User: The target is an archaeal aromatic ring hydroxylase: MVDKDTVLEKLKEVYDPEIPFNIVDLGFIRDVVIDENGNVTVKMVLTSPFCPMMRYIIGNIKSKVREIKGVNEVNVVILDERWNPDMMSDEVKKKLGFTD

The starting nanobody, numbered sequentially like the target, is: QVQLVESGGGLVQAGGSLRLSCAASGRIFSIASMGWFRQAQGKEREFVATISFTRGRPYYTNSVKGRFTISRDDATNTVYLQMNSLKPEDTAIYYCAALALYLLHEEDYYIMSFYWGQGTQVTVSS

In silico complex, binder last:
């Protein structure tokens, strides 16, 4: 059975083309849902509703997650939730100057 | 919208010092932080140091703590990286970076933009 943590670790291999951090640390990944058949749904947010790189990022998500043994279908859902800086990992917040 | 101009790179012997500078211009009021990344030949670009524009607090990667100091001159919108006790492994192209963050109140969302300078070569000989 594919588990959520394995998918999240794989997603750390996916980077934003403009920002030098992976999409998990940037807080773009809000949830990962895996059914009993190995179908994976990745729920994410974007920094802008008009991101021209969205197709590139989604394609990389699908490609990377399908490398995991036991994964069947991979679906990506863009949530209505708005990205904000608090969604970033603690390490990236420090590197970008958001913590004291 | 933000332009970054770096200077101060060069060749120095191990144990020496260099001071990098990065002048920001354009829509600078939106800058939340500025900092430095570096890229050695054949390696990925890595974080070096950042300074917050709201509180002025620095943050450093572990390998440069105690040797490098980042600072900001508010009057000239210039960020400096004082690099002391340089080692051959510090050899890299150093890139100034700026993070701009906008909150669009009517839209209730953030726009994050990341800007890069042209890079300046630092070479540390043994």
């Amino acid at each position: 059975m594919v588990d959520k943590d394995t998918v999240l670790e794989k997603l750390k291999e996916v980077y934003d083309p403009e920002i030098p951090f992976n999409i998990v640390d940037l807080g773009f990944i809000r949830d990962v849902v895996i059914d009993e058949n190995g179908n994976v749904t990745v729920k994410m947010v974007l920094t802008s509703p008009f991101c021209p790189m969205m197709r590139y990022i989604i394609g990389n998500i699908k490609s990377k997650v399908r490398e995991i043994k036991g994964v069947n279908e991979v679906n990506v859902v863009i949530l209505d939730e708005r990205w904000n800086p608090d969604m970033m990992s603690d390490e990236v917040k420090k590197k970008l100057g958001f913590t004291d | 919208q933000v332009q970054l101009v770096e200077s101060g790179g060069g060749l120095v012997q191990a144990g020496g010092s260099l001071r990098l500078s990065c002048a920001a211009s354009g829509r600078i009021f939106s800058i939340a932080s500025m900092g430095w990344f570096r890229q050695a030949q054949g390696k990925e670009r890595e974080f070096v140091a950042t300074i917050s524009f709201t509180r002025g607090r620095p943050y450093y990667t572990n390998s440069v703590k105690g040797r490098f100091t980042i600072s900001r001159d508010d009057a000239t919108n210039t960020v400096y990286l004082q690099m002391n006790s340089l080692k051959p492994e510090d050899t890299a192209i150093y890139y100034c970076a700026a993070l701009a963050l906008y909150l669009l109140h009517e839209e209730d969302y953030y726009i994050m933009s990341f800007y890069w300078g042209q890079g300046t070569q630092v070479t540390v000989s043994s």

Model: All structures and binding effects here are computed, not measured.

User: The binder's T50, in CDR2, touches the target's K95 and hydrogen-bonds to its backbone. What does T50→D do to affinity?

Model: It sharply lowers predicted affinity, and no reliable pose emerges. A carboxylate probably sits poorly against the backbone here, despite the nearby lysine. The starting design remains the parent sequence.

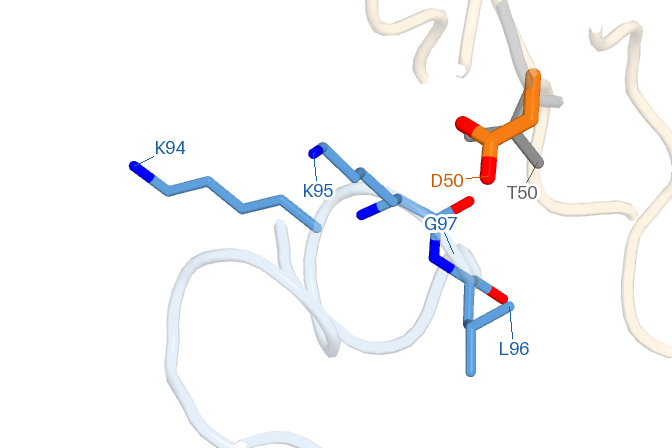
T50→D overlaid on the earlier pose near target K95 and L96, with the old side chain gray, the new orange and target residues blue. Here and below, any dashes link polar atoms that lie close in one sampled model; only those that persist from model to model count as bonds in the text.

User: S33, in CDR1, hydrogen-bonds to the backbone of target L96. Should S33→T bind worse than the parent sequence?

Model: No, it is predicted to bind better, and it carries forward. T33 keeps the bond and packs against L96, plausibly through its added methyl. Binder W116 gains a bond to target E18's backbone, while some CDR2 packing is lost.

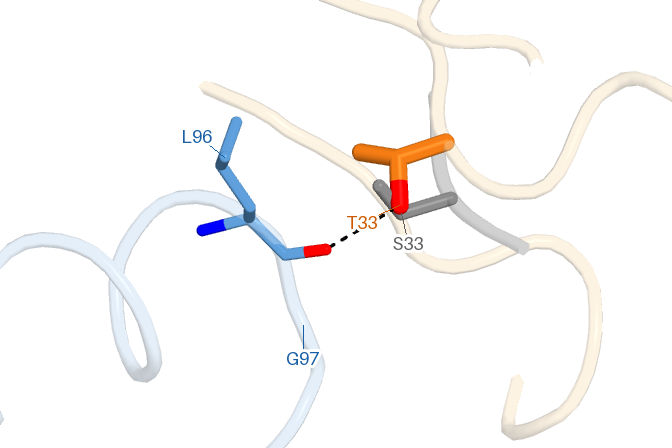
S33→T beside target L96 and G97.

User: T33 holds target L96, and S52, in CDR2, grazes target G97. Summarise the consequence of T33→D with S52→G.

Model: Greatly reduced predicted binding, with no dependable pose. Charge beside L96 may be costly, and glycine may loosen the loop, but neither change is isolated.

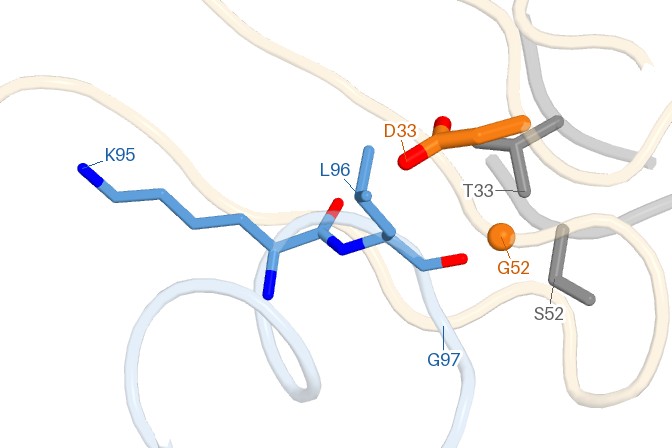
T33→D and S52→G near target K95, L96 and G97.

User: A32, in CDR1, has no steady contact, while L99, in CDR3, packs against target L96 and F98. Would A32→Y with L99→F improve our hit?

Model: No, the prediction is a lateral move, so the parent sequence stays. Both new rings touch L96 and F98, but lost packing on target F21 and P85 may offset that.

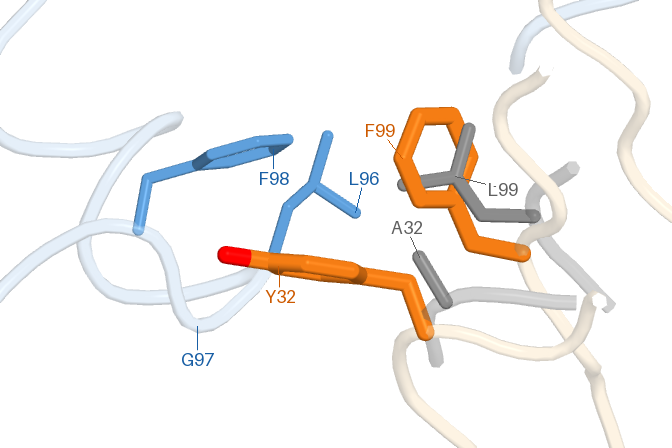
A32→Y and L99→F beside target L96 and F98.

User: L101, in CDR3, rests on target P85 and F98. Should I prioritize L101→W?

Model: No, predicted binding falls steeply, and the model cannot place the binder reliably. Tryptophan is probably too bulky for this spot.

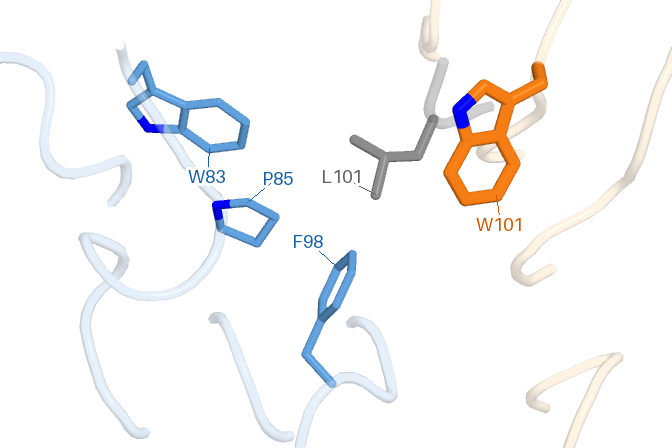
L101→W overlaid on the earlier pose near target W83, P85 and F98.

User: Y109, in CDR3, lies against target P49 and R82. What does Y109→M do to affinity?

Model: Nothing meaningful; predicted affinity holds steady, and the change is not kept. Methionine retains both contacts and adds target L46 and S48, suggesting a flexible nonpolar chain can replace the ring.

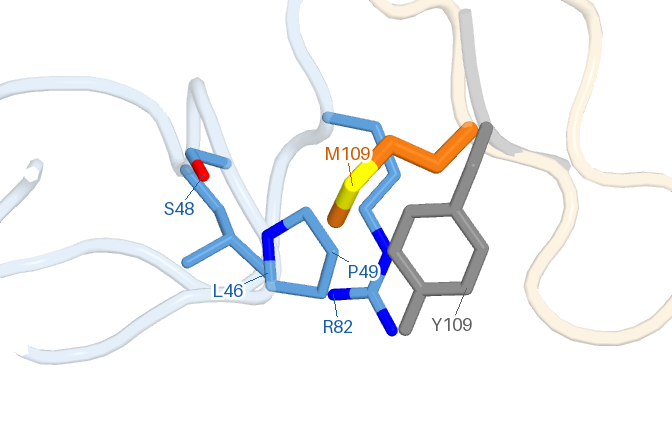
Y109→M among target L46, S48, P49 and R82.

User: T33 both packs and hydrogen-bonds at target L96. Should T33→L bind worse?

Model: Yes, far worse in the prediction, with no trustworthy pose. Leucine is larger and lacks a hydroxyl. Serine and threonine both make the backbone bond, so a small hydroxyl side chain seems to fit best.

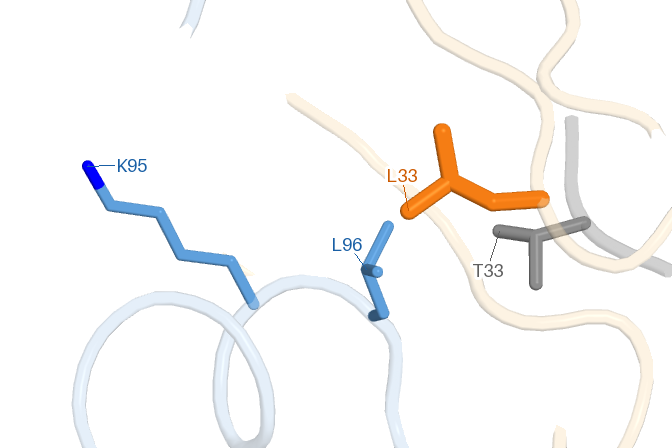
T33→L beside target K95 and L96.

User: R57, in CDR2, hydrogen-bonds to the backbone of target K94 and T99. F114, in CDR3, packs against target I19, P20 and L96. Summarise the consequence of R57→S with F114→Y.

Model: Much weaker predicted binding, without a settled pose. Serine may be too short for arginine's bonds, and tyrosine adds polarity to a nonpolar patch. This step cannot separate the two.

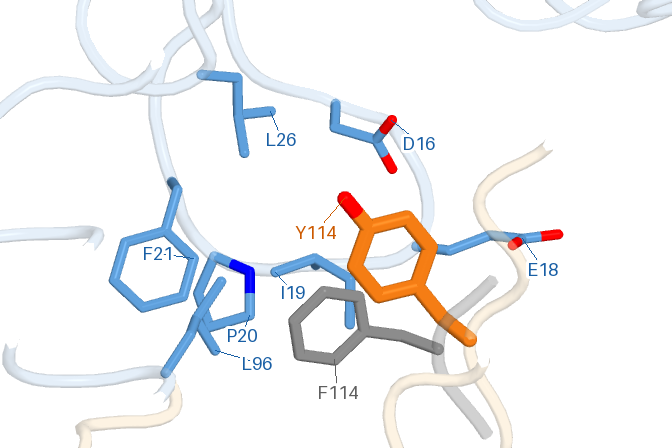
F114→Y near target I19, P20 and L96.

User: Would F114→Y alone, at that same I19, P20 and L96 patch, improve our hit?

Model: No, it is a large predicted setback, again with no reliable pose. The added hydroxyl suffices, perhaps by crowding the patch or being buried without a partner. The effect of R57→S remains unknown.

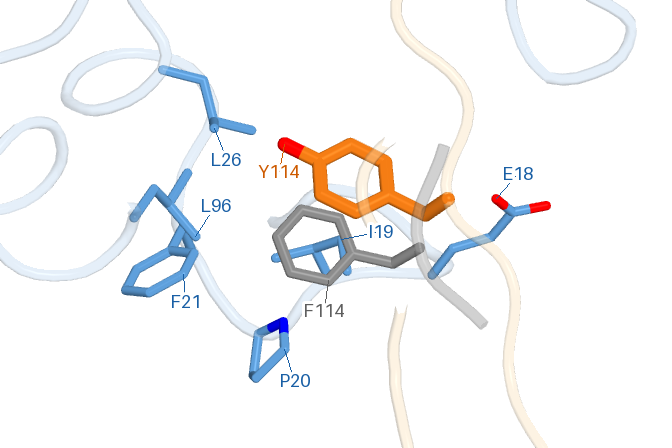
F114→Y alone near target I19, P20 and L96.

User: I111, in CDR3, only brushes target T47 and S48. Should I prioritize I111→F?

Model: There is no particular reason to; predicted binding is about level, so isoleucine stays. The ring packs against S48, apparently too peripheral a contact to matter.

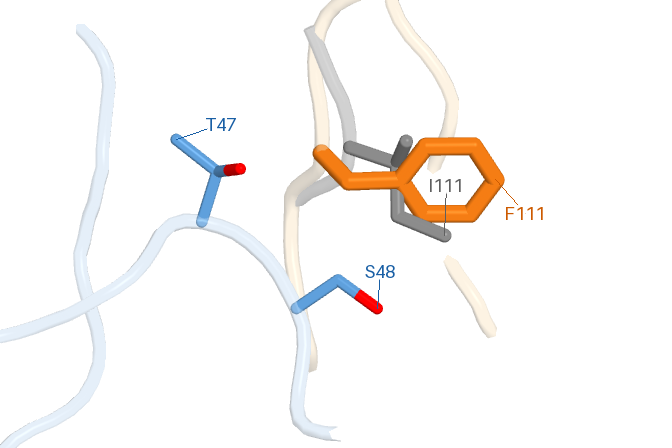
I111→F beside target T47 and S48.

User: In CDR3, L99 touches target L96 and F98, E107 has no steady partner, and M112 touches target T47 and W83. What do L99→F, E107→Y and M112→R together do to affinity?

Model: They raise predicted affinity, giving a new parent sequence. F99 adds target I19, and Y107's backbone hydrogen-bonds to target R82. R112 packs against target I19, F28 and W83 and bonds to T47's backbone. Binder F114 loses L96, and W116 its E18 bond. Arginine's long stem and polar tip may suit this mixed surface, but no single change can take the credit.

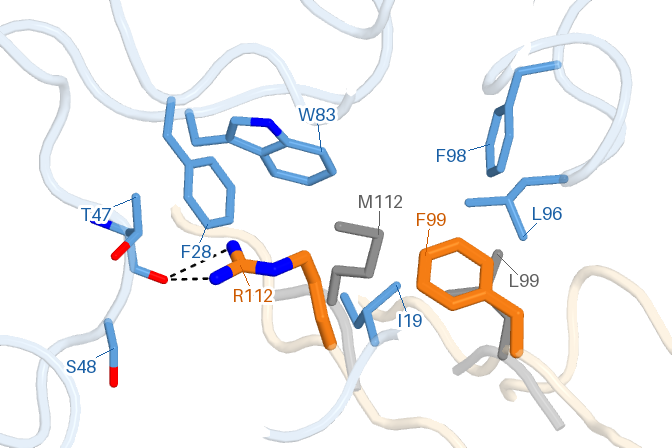
M112→R and L99→F among target I19, F28, T47, W83, L96 and F98.

User: D108, in CDR3, skims target R82. Y109 now contacts target L46, S48, P49 and R82, with a bond to S48's backbone. Should D108→G with Y109→M bind worse?

Model: No, predicted binding improves, and both carry forward. G108 still only skims R82, while M109 keeps the packing without the bond, so contacts don't explain the gain. Y109→M was neutral earlier, hinting that glycine or the altered surroundings matter.

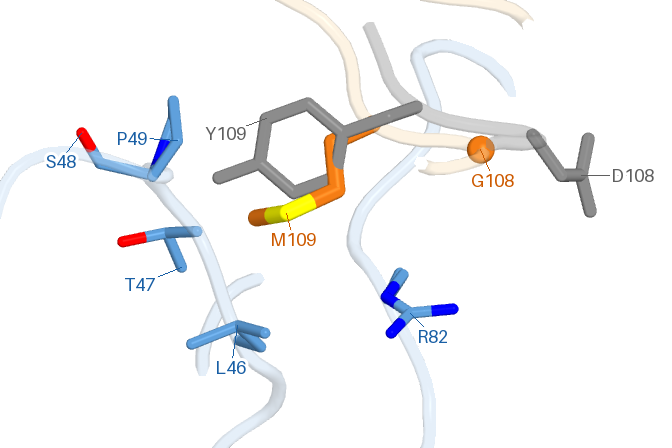
D108→G and Y109→M near target L46, S48, P49 and R82.

User: T50 holds target K95. Y59, also in CDR2, hydrogen-bonds to target E91 and touches K94 and K95. Y110, in CDR3, covers target W83, N84 and P85. Summarise the consequence of T50→E, Y59→W and Y110→H.

Model: Severely reduced predicted binding, with no credible pose. An acid at 50 echoes T50→D, but losing Y59's hydroxyl or shrinking Y110's ring could also contribute.

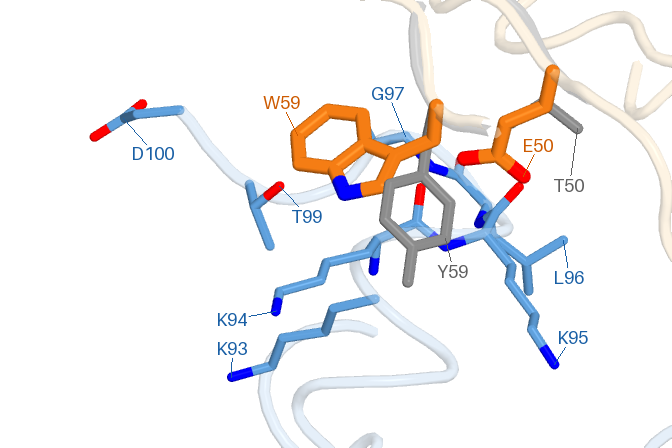
T50→E and Y59→W overlaid on the earlier pose near target K94, K95 and L96.

User: A32 now just grazes target F98, and Y110 lies on target W83, N84 and P85. Would A32→Y with Y110→W improve our hit?

Model: No, it is a major predicted setback. W110 keeps those contacts, while Y32 finds no steady partner. Binder R112 gains a salt bridge to target E18, but R55 and R57 lose contacts with target D100, and M109 with L46. The interface may shift, through either change.

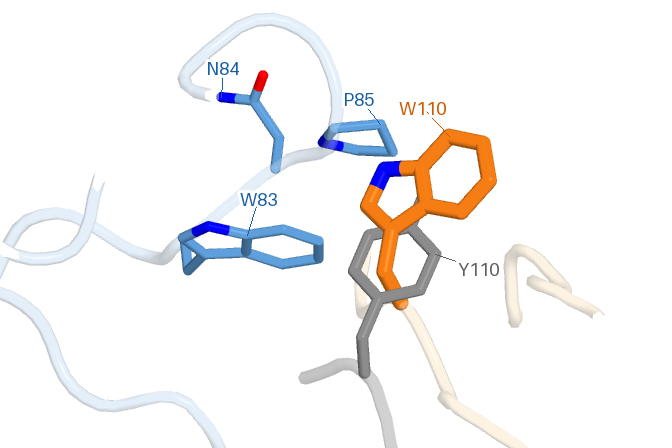
Y110→W against target W83, N84 and P85.

User: Should I prioritize A32→Y alone, replacing that light touch on target F98?

Model: No, predicted binding drops sharply. Y32 again has no steady partner, and binder F99 loses target I19 and F98, despite new framework contacts with target Y15 and F21. Y32 and F99 were tolerated together earlier, so the cost seems to depend on the later CDR3 changes. Y110→W need not explain the previous drop.

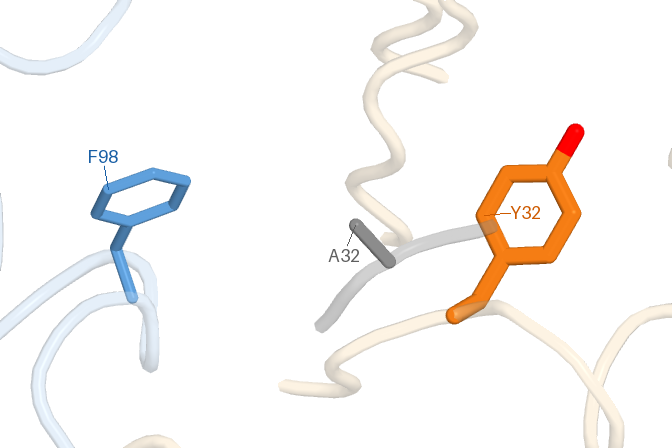
A32→Y near target F98.

User: F114 now packs against target I19 and P20. What does F114→R do to affinity?

Model: It greatly lowers predicted affinity and leaves no reliable pose. As with tyrosine, a longer, more polar side chain seems ill suited to this patch, even with acidic target residues nearby.

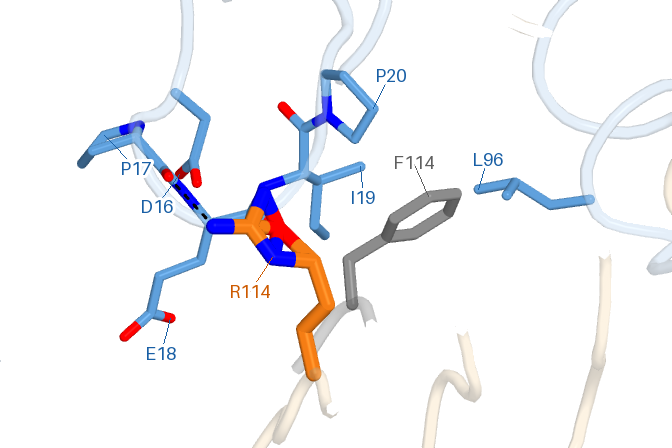
F114→R near target D16, E18, I19 and P20.

User: Which design comes out best, and what does this target want?

Model: The best carries S33→T, L99→F, E107→Y, D108→G, Y109→M and M112→R, and is predicted to bind far better than the start: QVQLVESGGGLVQAGGSLRLSCAASGRIFSIATMGWFRQAQGKEREFVATISFTRGRPYYTNSVKGRFTISRDDATNTVYLQMNSLKPEDTAIYYCAAFALYLLHEYGMYIRSFYWGQGTQVTVSS

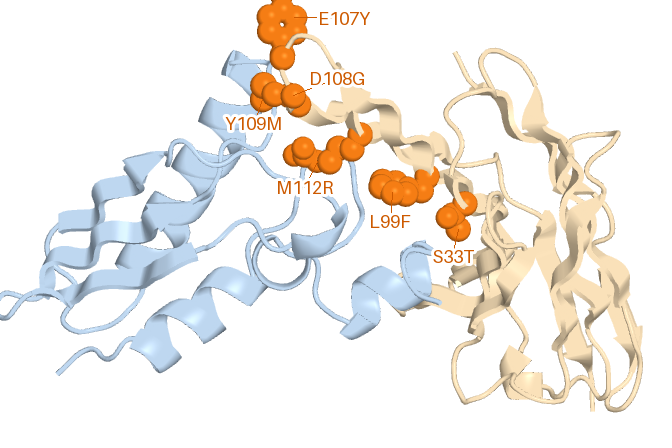
The final complex, with the target pale blue, the binder pale orange and changed side chains as orange spheres.

The predictions favor a nonpolar core: binder F114 on target I19 and P20, F99 on I19, L96 and F98, and L101 and Y110 around W83 and P85. They favor small hydroxyl side chains at binder 33 and 50, bonding to the backbone of target L96 and K95.

Around that core, binder R112 reaches target T47's backbone and forms a salt bridge with D16, R55 pairs with D100, and Y59 bonds to E91, though their individual worth is untested. Binder 109 accepts tyrosine or methionine, and 111 isoleucine or phenylalanine.

The predictions disfavor acids at binder 50 and probably 33, leucine at 33, tryptophan at 101, polar groups at 114, and tyrosine at 32 alongside the final CDR3.